Stepwise substitutions in a minibinder against a Pseudomonas immunity protein

A histidine in a loop, with a helix bearing aromatic and acidic side chains just before it, marked the binding site on the target, an immunity protein from a Pseudomonas contact-dependent growth inhibition system. Every structure and every effect on binding described here was computed, not measured.

Target sequence: MVGEEYGDKDGSNKQDVKQDFEELFQFFGCYFHQDWMCMHNTADEVIQSFFMESYVDSILEVRTQIMVLLSSNKKEVELRQFLLSDMYCSYCYWFEWASGESWLLHILDLFDRQLLSLKA

Starting minibinder, 71 residues: VKKKDKQRIERIAKNIKRVSKSAGKISLADGTIYYAREKDKDILRELLSDLEKLLGPDDFKELISRILSEQ

The predicted pose of the binder on its target:
Amino acid sequence: MVGEEYGDKDGSNKQDVKQDFEELFQFFGCYFHQDWMCMHNTADEVIQSFFMESYVDSILEVRTQIMVLLSSNKKEVELRQFLLSDMYCSYCYWFEWASGESWLLHILDLFDRQLLSLKA
Amino acid sequence: VKKKDKQRIERIAKNIKRVSKSAGKISLADGTIYYAREKDKDILRELLSDLEKLLGPDDFKELISRILSEQ
Repeated sequence: MVGEEYGDKDGSNKQDVKQDFEELFQFFGCYFHQDWMCMHNTADEVIQSFFMESYVDSILEVRTQIMVLLSSNKKEVELRQFLLSDMYCSYCYWFEWASGESWLLHILDLFDRQLLSLKA
Repeated sequence: VKKKDKQRIERIAKNIKRVSKSAGKISLADGTIYYAREKDKDILRELLSDLEKLLGPDDFKELISRILSEQ
């Protein structure tokens, strides 16, 4: 067990959200990490790097969890907190997108285009 | 190891490499240590826990040792 000093602490809320959205955690947290702008110029380039590095199964799993997130009907404040705090996303999407919902819908469009190109 | 688990292990290991470069550690001239990217440390902790659950302790230690030698 890694992190023995924290393993007996009361952290179950974060683990419950992470377990329900594990693929979003890896996508948003790991690709939009705090230093993402040193590697890529735009958020869409980060998403393209995820496509180039990932199996189709992983792309499908992330897409499914984005759809689950959108179906949860979170208000914009709640959605921002979920993305930035629960999923560790370090991209300030509101500078480029009217809402988290609009950005997530754009991401789904990119995912759908990628998945279609793989079937061809 | 199942095919699905093997792919997941590879993905987590790749993400550990990606995020470990980002976490960073800044030492000030007076010897004070400051972590520039504390959120990335939290991400690493969660990734390491996930990997250990999938591999078990011996395989986890071997893989982490290999990852650290590549940094």

That histidine was the target's H33. The binder's first helix presented arginines to the target's E22, E23 and E53, while its second lay across the target's F25, G29, C30 and Y88. Each round made substitutions in the best design so far, called the incumbent, and was compared with it.

Round 1 tried S22→T in the first helix, where serine hydrogen-bonded to target H33 and the backbone of target D35. Computed binding hardly moved, and serine stayed. Threonine rested against both residues without those bonds, which suggested that they were dispensable or that packing made up for them.

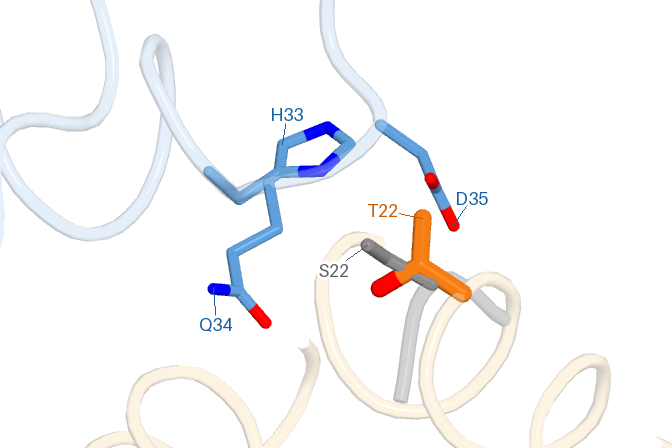
S22→T beside target H33, Q34 and D35, with the old side chain gray, the new one orange and target residues blue. Only one of the repeated predictions is pictured each time, with dashes for its possible hydrogen bonds; some don't hold up in repeat predictions, and the text doesn't count them.

Round 2 made R45→E/E46→G in the second helix. R45 had no lasting target contact, whereas E46 lay against target K18, F25 and Y88 and hydrogen-bonded to the tyrosine. The variant was a better predicted binder and became the incumbent. E45 remained off the interface, and G46 only grazed target K18. Removing a carboxylate from an aromatic surface may have spared the cost of stripping away its water, but neither substitution was tested alone.

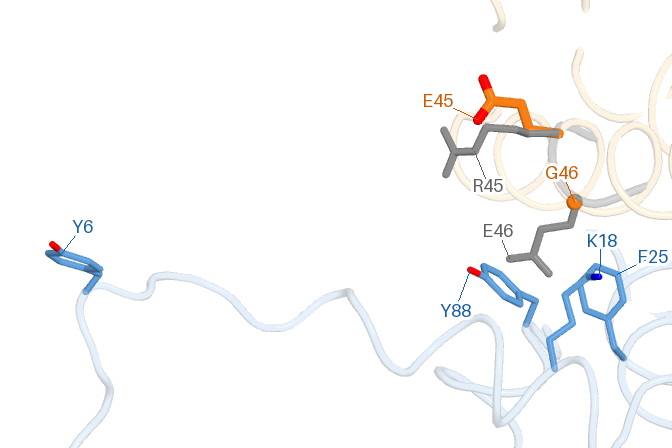
R45→E/E46→G with target Y6, K18, F25 and Y88.

Round 3 combined N15→Q/R37→H/E38→L/I43→K. N15 hydrogen-bonded to target Q26, the loop residue R37 formed a salt bridge with target D35, E38 brushed target Q34, and I43 sat on target F25, G29 and Y88. Computed binding fell sharply, and the variant could not be placed reliably on the target. A lysine in that nonpolar patch was a plausible cause, though the other substitutions could have contributed.

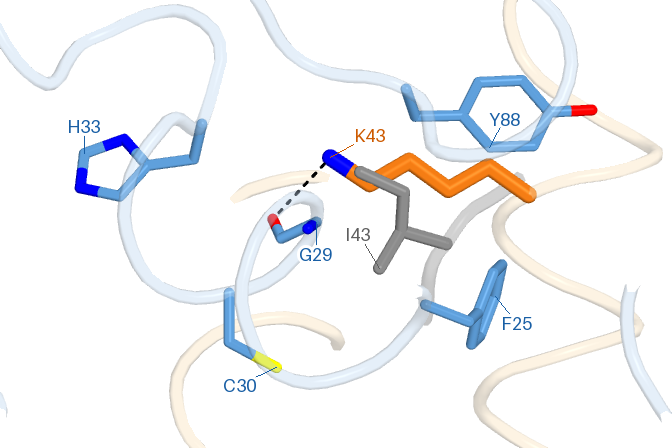
I43→K among target F25, G29, C30, H33 and Y88.

Round 4 tested R11→E/R37→F. From the first helix, R11 paired with target E23 and hydrogen-bonded to target Q26 and S58, while R37 paired with target D35. The combination was predicted to be very harmful, leaving no trustworthy arrangement of the complex. Giving up these salt bridges and pointing a glutamate at an acidic surface probably spoiled the match of charges.

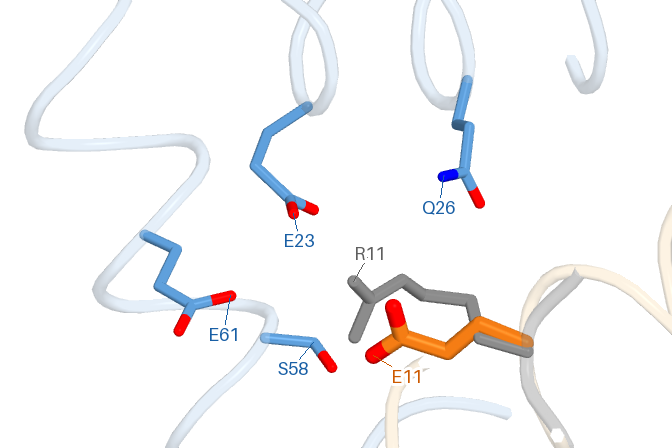
R11→E laid onto the earlier design's pose, near target E23, Q26, S58 and E61.

Round 5 introduced K4→R/D50→E. K4, early in the first helix, skimmed target E61. D50, in the second, formed a salt bridge with target K18 but lay near the like charge of target E22. This was a far poorer predicted binder, with no dependable placement. Both substitutions preserved charge, and the old contacts did not explain so large a loss.

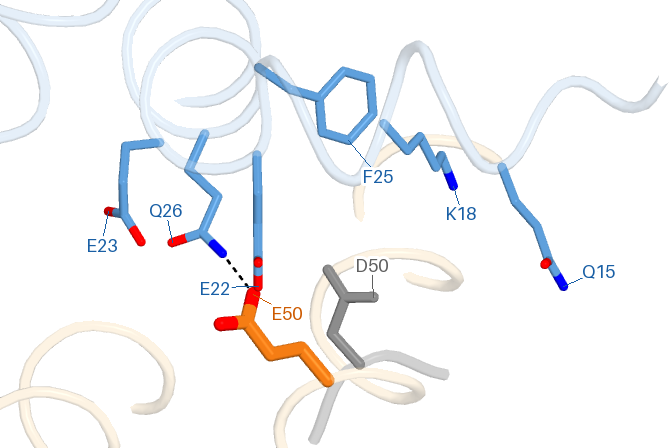
D50→E near target K18, E22, F25 and Q26.

Round 6 brought in I12→T/S22→L/Q71→L. I12 lightly touched target E22 and Q26, S22 bonded to target H33 and D35, and the terminal Q71 had no regular partner. Computed binding went up, and all three were carried forward. T12 hydrogen-bonded to target Q26, L22 nestled against target H33 and M39, and L71 stayed free. Binder R8 also traded target E22 for E23 and E61. A hydroxyl beside an amide and a leucine beside a methionine were both reasonable sources of the gain, but their shares could not be separated.

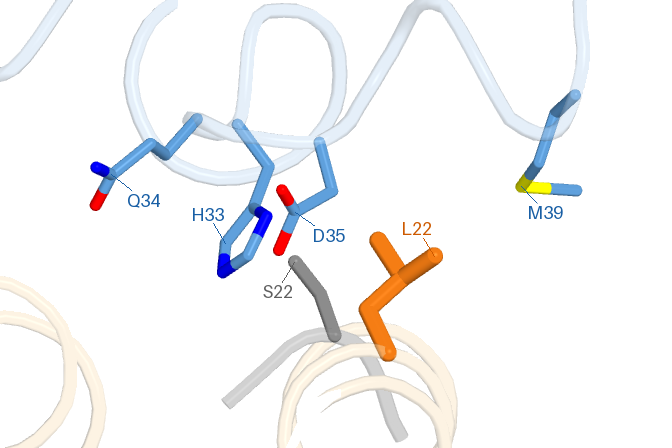
S22→L alongside target H33, Q34, D35 and M39.

Round 7 examined K14→Y/K39→L. K14 hydrogen-bonded to the backbone of target E53, and K39, near the start of the second helix, leaned on target Y88. Predicted binding dropped steeply. Y14 bonded to and lay against target E53, and L39 touched target Q34 and Y88, but binder D40 lost its bond to target H33 and sat near the negative target D35. That repulsion may have outweighed the new contacts.

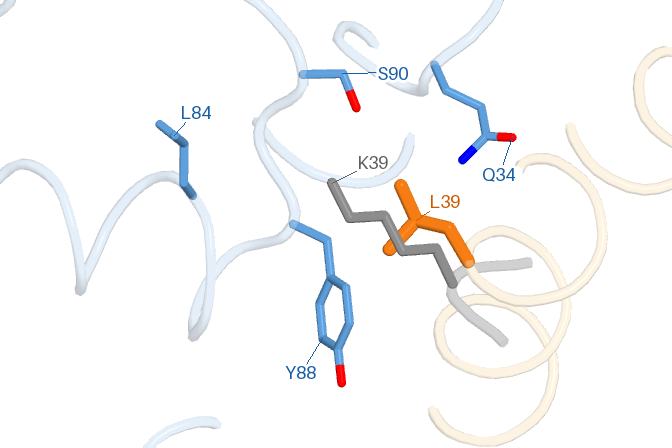
K39→L with target Q34, L84, Y88 and S90.

Round 8 took D50→E by itself. The aspartate paired with target K18, hydrogen-bonded to target Q26 and remained close to target E22. The substitution was predicted to be helpful and joined the incumbent. E50 gave up those polar bonds and rested on target E22 despite their shared charge, while binder I43 picked up packing against target F25. The longer side chain may have let the helix settle better. The loss in round 5 therefore probably reflected K4→R or the different background.

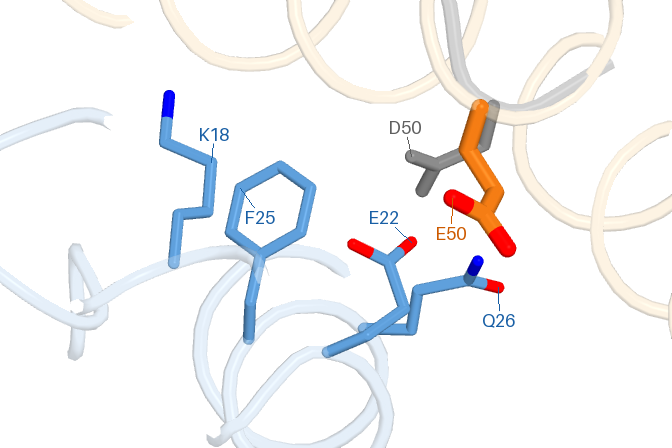
D50→E beside target K18, E22, F25 and Q26.

Round 9 applied K3→L/L22→Q/D42→R/L47→Q. K3 just reached target D57, L22 covered target H33 and M39, D42 met target Y88, and L47 lay on target F25, Q26 and C30. The result was a much poorer predicted binder whose position on the target was uncertain. Replacing interface leucines with polar glutamines likely weakened hydrophobic packing, although no single substitution could be blamed.

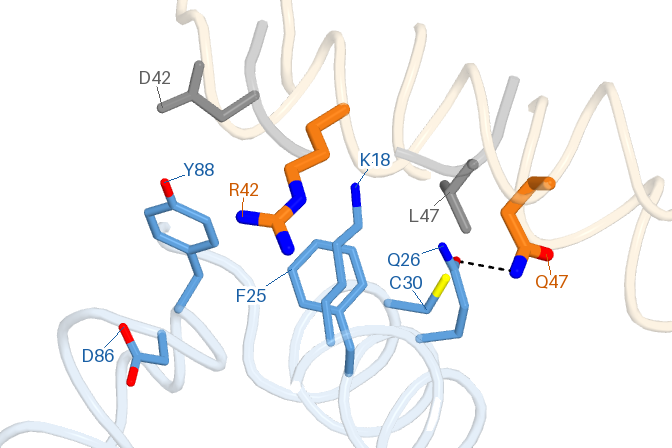
D42→R/L47→Q with target K18, F25, Q26, C30, D86 and Y88.

Round 10 made Q7→R in the first helix, where glutamine rested on target Y55. It was predicted to be harmless but no real help, so the incumbent stood. Arginine kept that contact and added a salt bridge to target D57. Competition from water may have left the ion pair worth little.

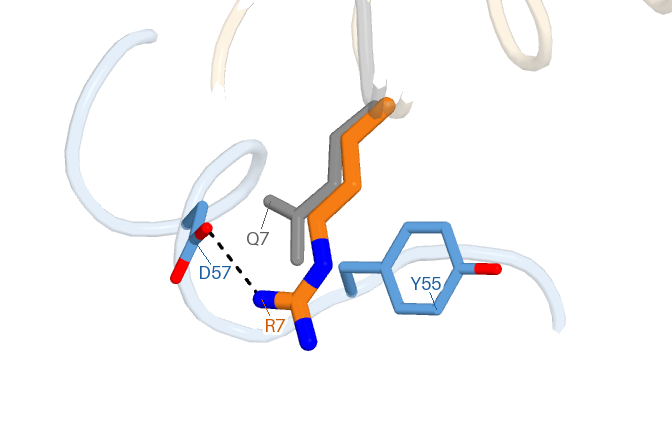
Q7→R next to target Y55 and D57.

Round 11 tried I26→Y at a strand position with no persistent target contact. Computed binding was essentially unchanged, and isoleucine was retained. The tyrosine did not engage the target either, which probably accounted for the result.

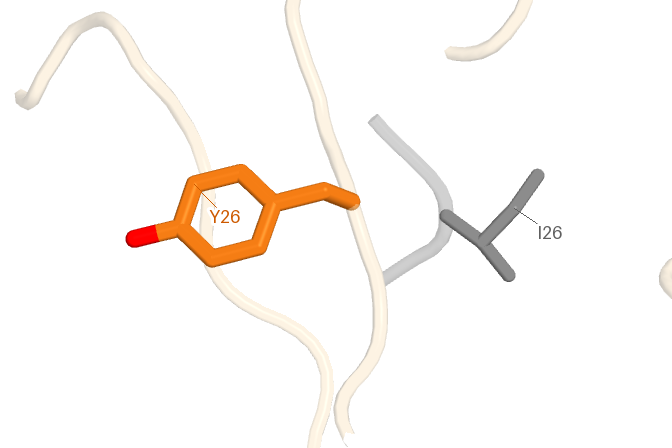
I26→Y with the old binder laid onto the new pose and no target residue near enough to draw.

Round 12 used I26→Y/G46→V. I26 was away from the interface, and G46 made only glancing contact with target K18 and F25. Computed binding went down a long way. Y26 now hydrogen-bonded to target D35, and V46 pressed on target F25, while binder L47 lost its hold on that ring. Since I26→Y alone had been neutral, valine was the likelier culprit. Its branched side chain, a mediocre fit for helices, may have pushed the leucine away.

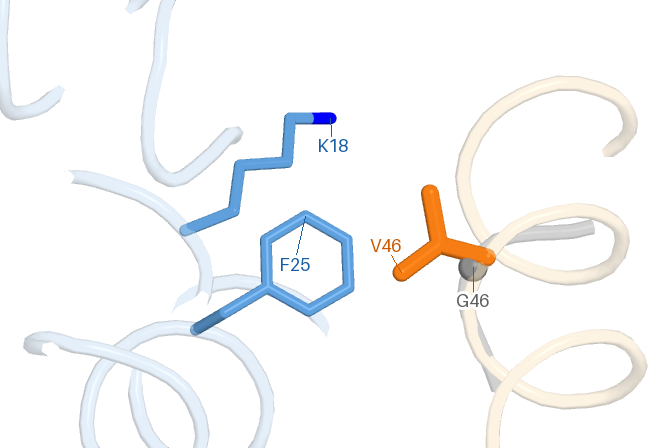
G46→V facing target K18 and F25.

Round 13 tested E50→F/E70→A. E50 lay against target E22, and E70, in the third helix, had no stable contact. The variant was a poorer predicted binder. F50 spread over target K18, E22, F25 and Q26, and binder R8 exchanged its salt bridge with target E61 for one with E22. The bulky ring may have disturbed the neighboring charged network despite touching more of the target.

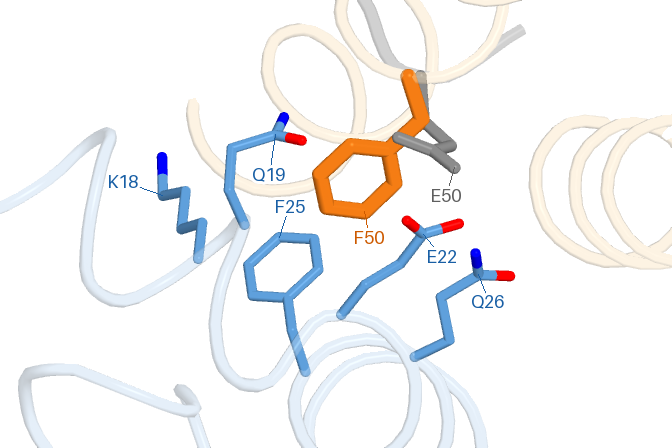
E50→F among target K18, Q19, E22, F25 and Q26.

Round 14 joined Q7→R/K39→E/E50→F. Q7 touched target Y55, K39 lay on target Y88 and hydrogen-bonded to target S90, and E50 met target E22. Together they were predicted to be harmful. R7 paired with target D57, E39 scarcely reached target Q34, and F50 and binder R8 behaved as in the previous round. The recurring pattern cast suspicion on phenylalanine, without isolating it.

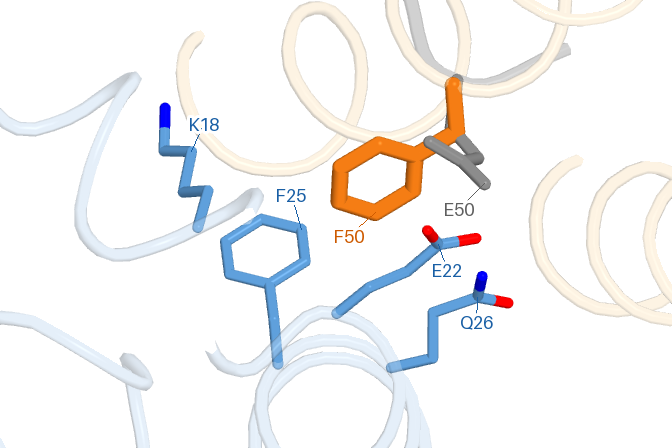
E50→F with target K18, E22, F25 and Q26.

Round 15 made L22→A/K39→R/D42→E/E50→D. L22 contacted target H33 and M39, K39 target Y88 and S90, D42 target Y88, and E50 target E22. Computed binding plunged, and no reliable complex emerged. Returning to aspartate undid the favorable step of round 8, and alanine probably removed packing against the target's loop, but the individual costs were unknown.

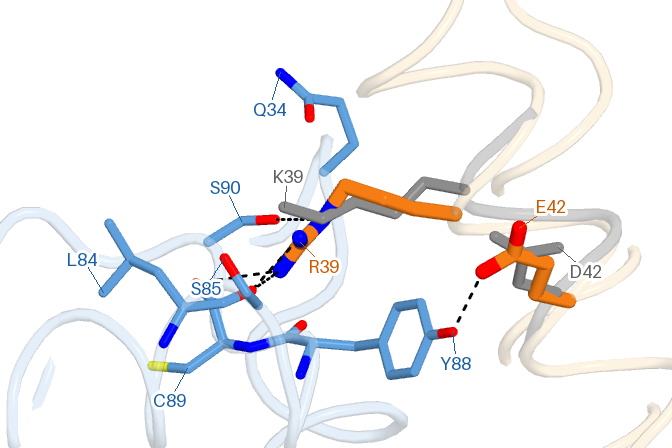
K39→R/D42→E near target Q34, L84, Y88 and S90.

Round 16 combined Q7→R/V19→I/K39→E/D40→Y. Q7 lay on target Y55 and V19 on target C30, K39 met target Y88 and S90, and D40 hydrogen-bonded to target H33. This was a better predicted binder and replaced the incumbent. R7 paired with target D57, I19 spanned target C30 and H33, and E39 rested on target Q34. Y40 lay against target H33 and hydrogen-bonded to it and to target D35. Because R7 alone had been neutral and E39 had also appeared in a poorer variant, fuller enclosure of the histidine and removal of an acid near target D35 seemed the likeliest explanations, though neither was tested separately.

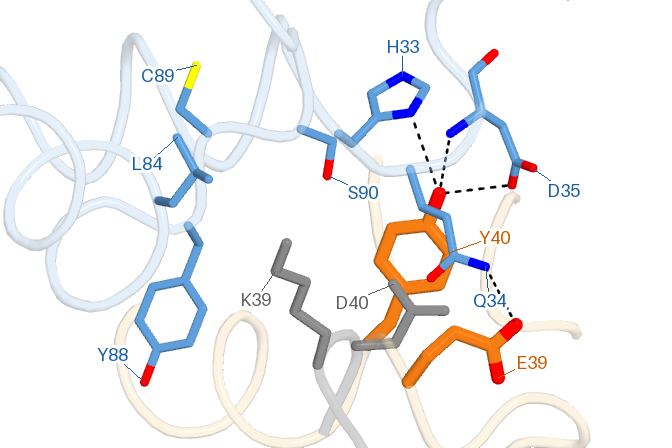
K39→E/D40→Y with target H33, Q34, D35, Y88 and S90.

This design was the best overall, a far better predicted binder than the start, with a confidently modelled interface. It carried Q7→R/I12→T/V19→I/S22→L/K39→E/D40→Y/R45→E/E46→G/D50→E/Q71→L.

Final sequence: VKKKDKRRIERTAKNIKRISKLAGKISLADGTIYYAREEYKDILEGLLSELEKLLGPDDFKELISRILSEL

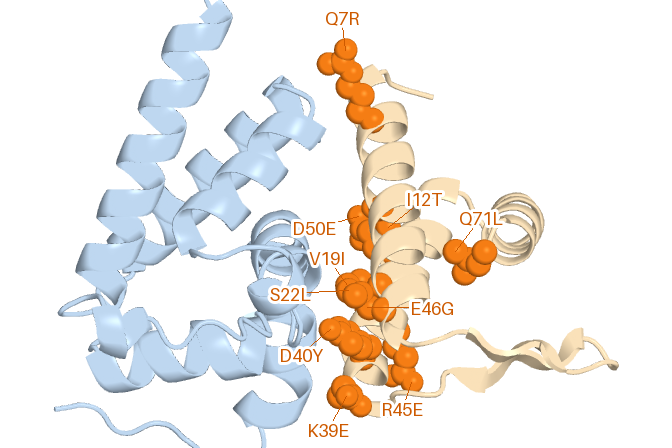
The whole final complex, with the target pale blue, the binder pale orange and side chains that differ from the start as orange spheres.

The predictions favored a positively charged first helix against the target's acids, with binder R8 and R11 at target E23 and E61, and binder R18 at target E53. An arginine at binder position 7 appeared optional. Small polar side chains at binder positions 12 and 15 supplied hydrogen bonds to target Q26. Around target H33, the preferred design had aliphatic residues at binder positions 19 and 22 and a tyrosine at 40, with binder R37 pairing with target D35.

Along the binder's second helix, the predictions favored hydrophobic I43 and L47 over the patch formed by target F25, G29, C30 and Y88, with glycine at position 46 and glutamate at 50. They disfavored variants that made binder positions 43 or 47 polar, removed the arginines at 11 and 37, replaced the lysines at 14 and 39 with tyrosine and leucine, or put valine at 46 or phenylalanine at 50. Most of these warnings came from grouped substitutions, so they applied more firmly to the combinations than to any one residue.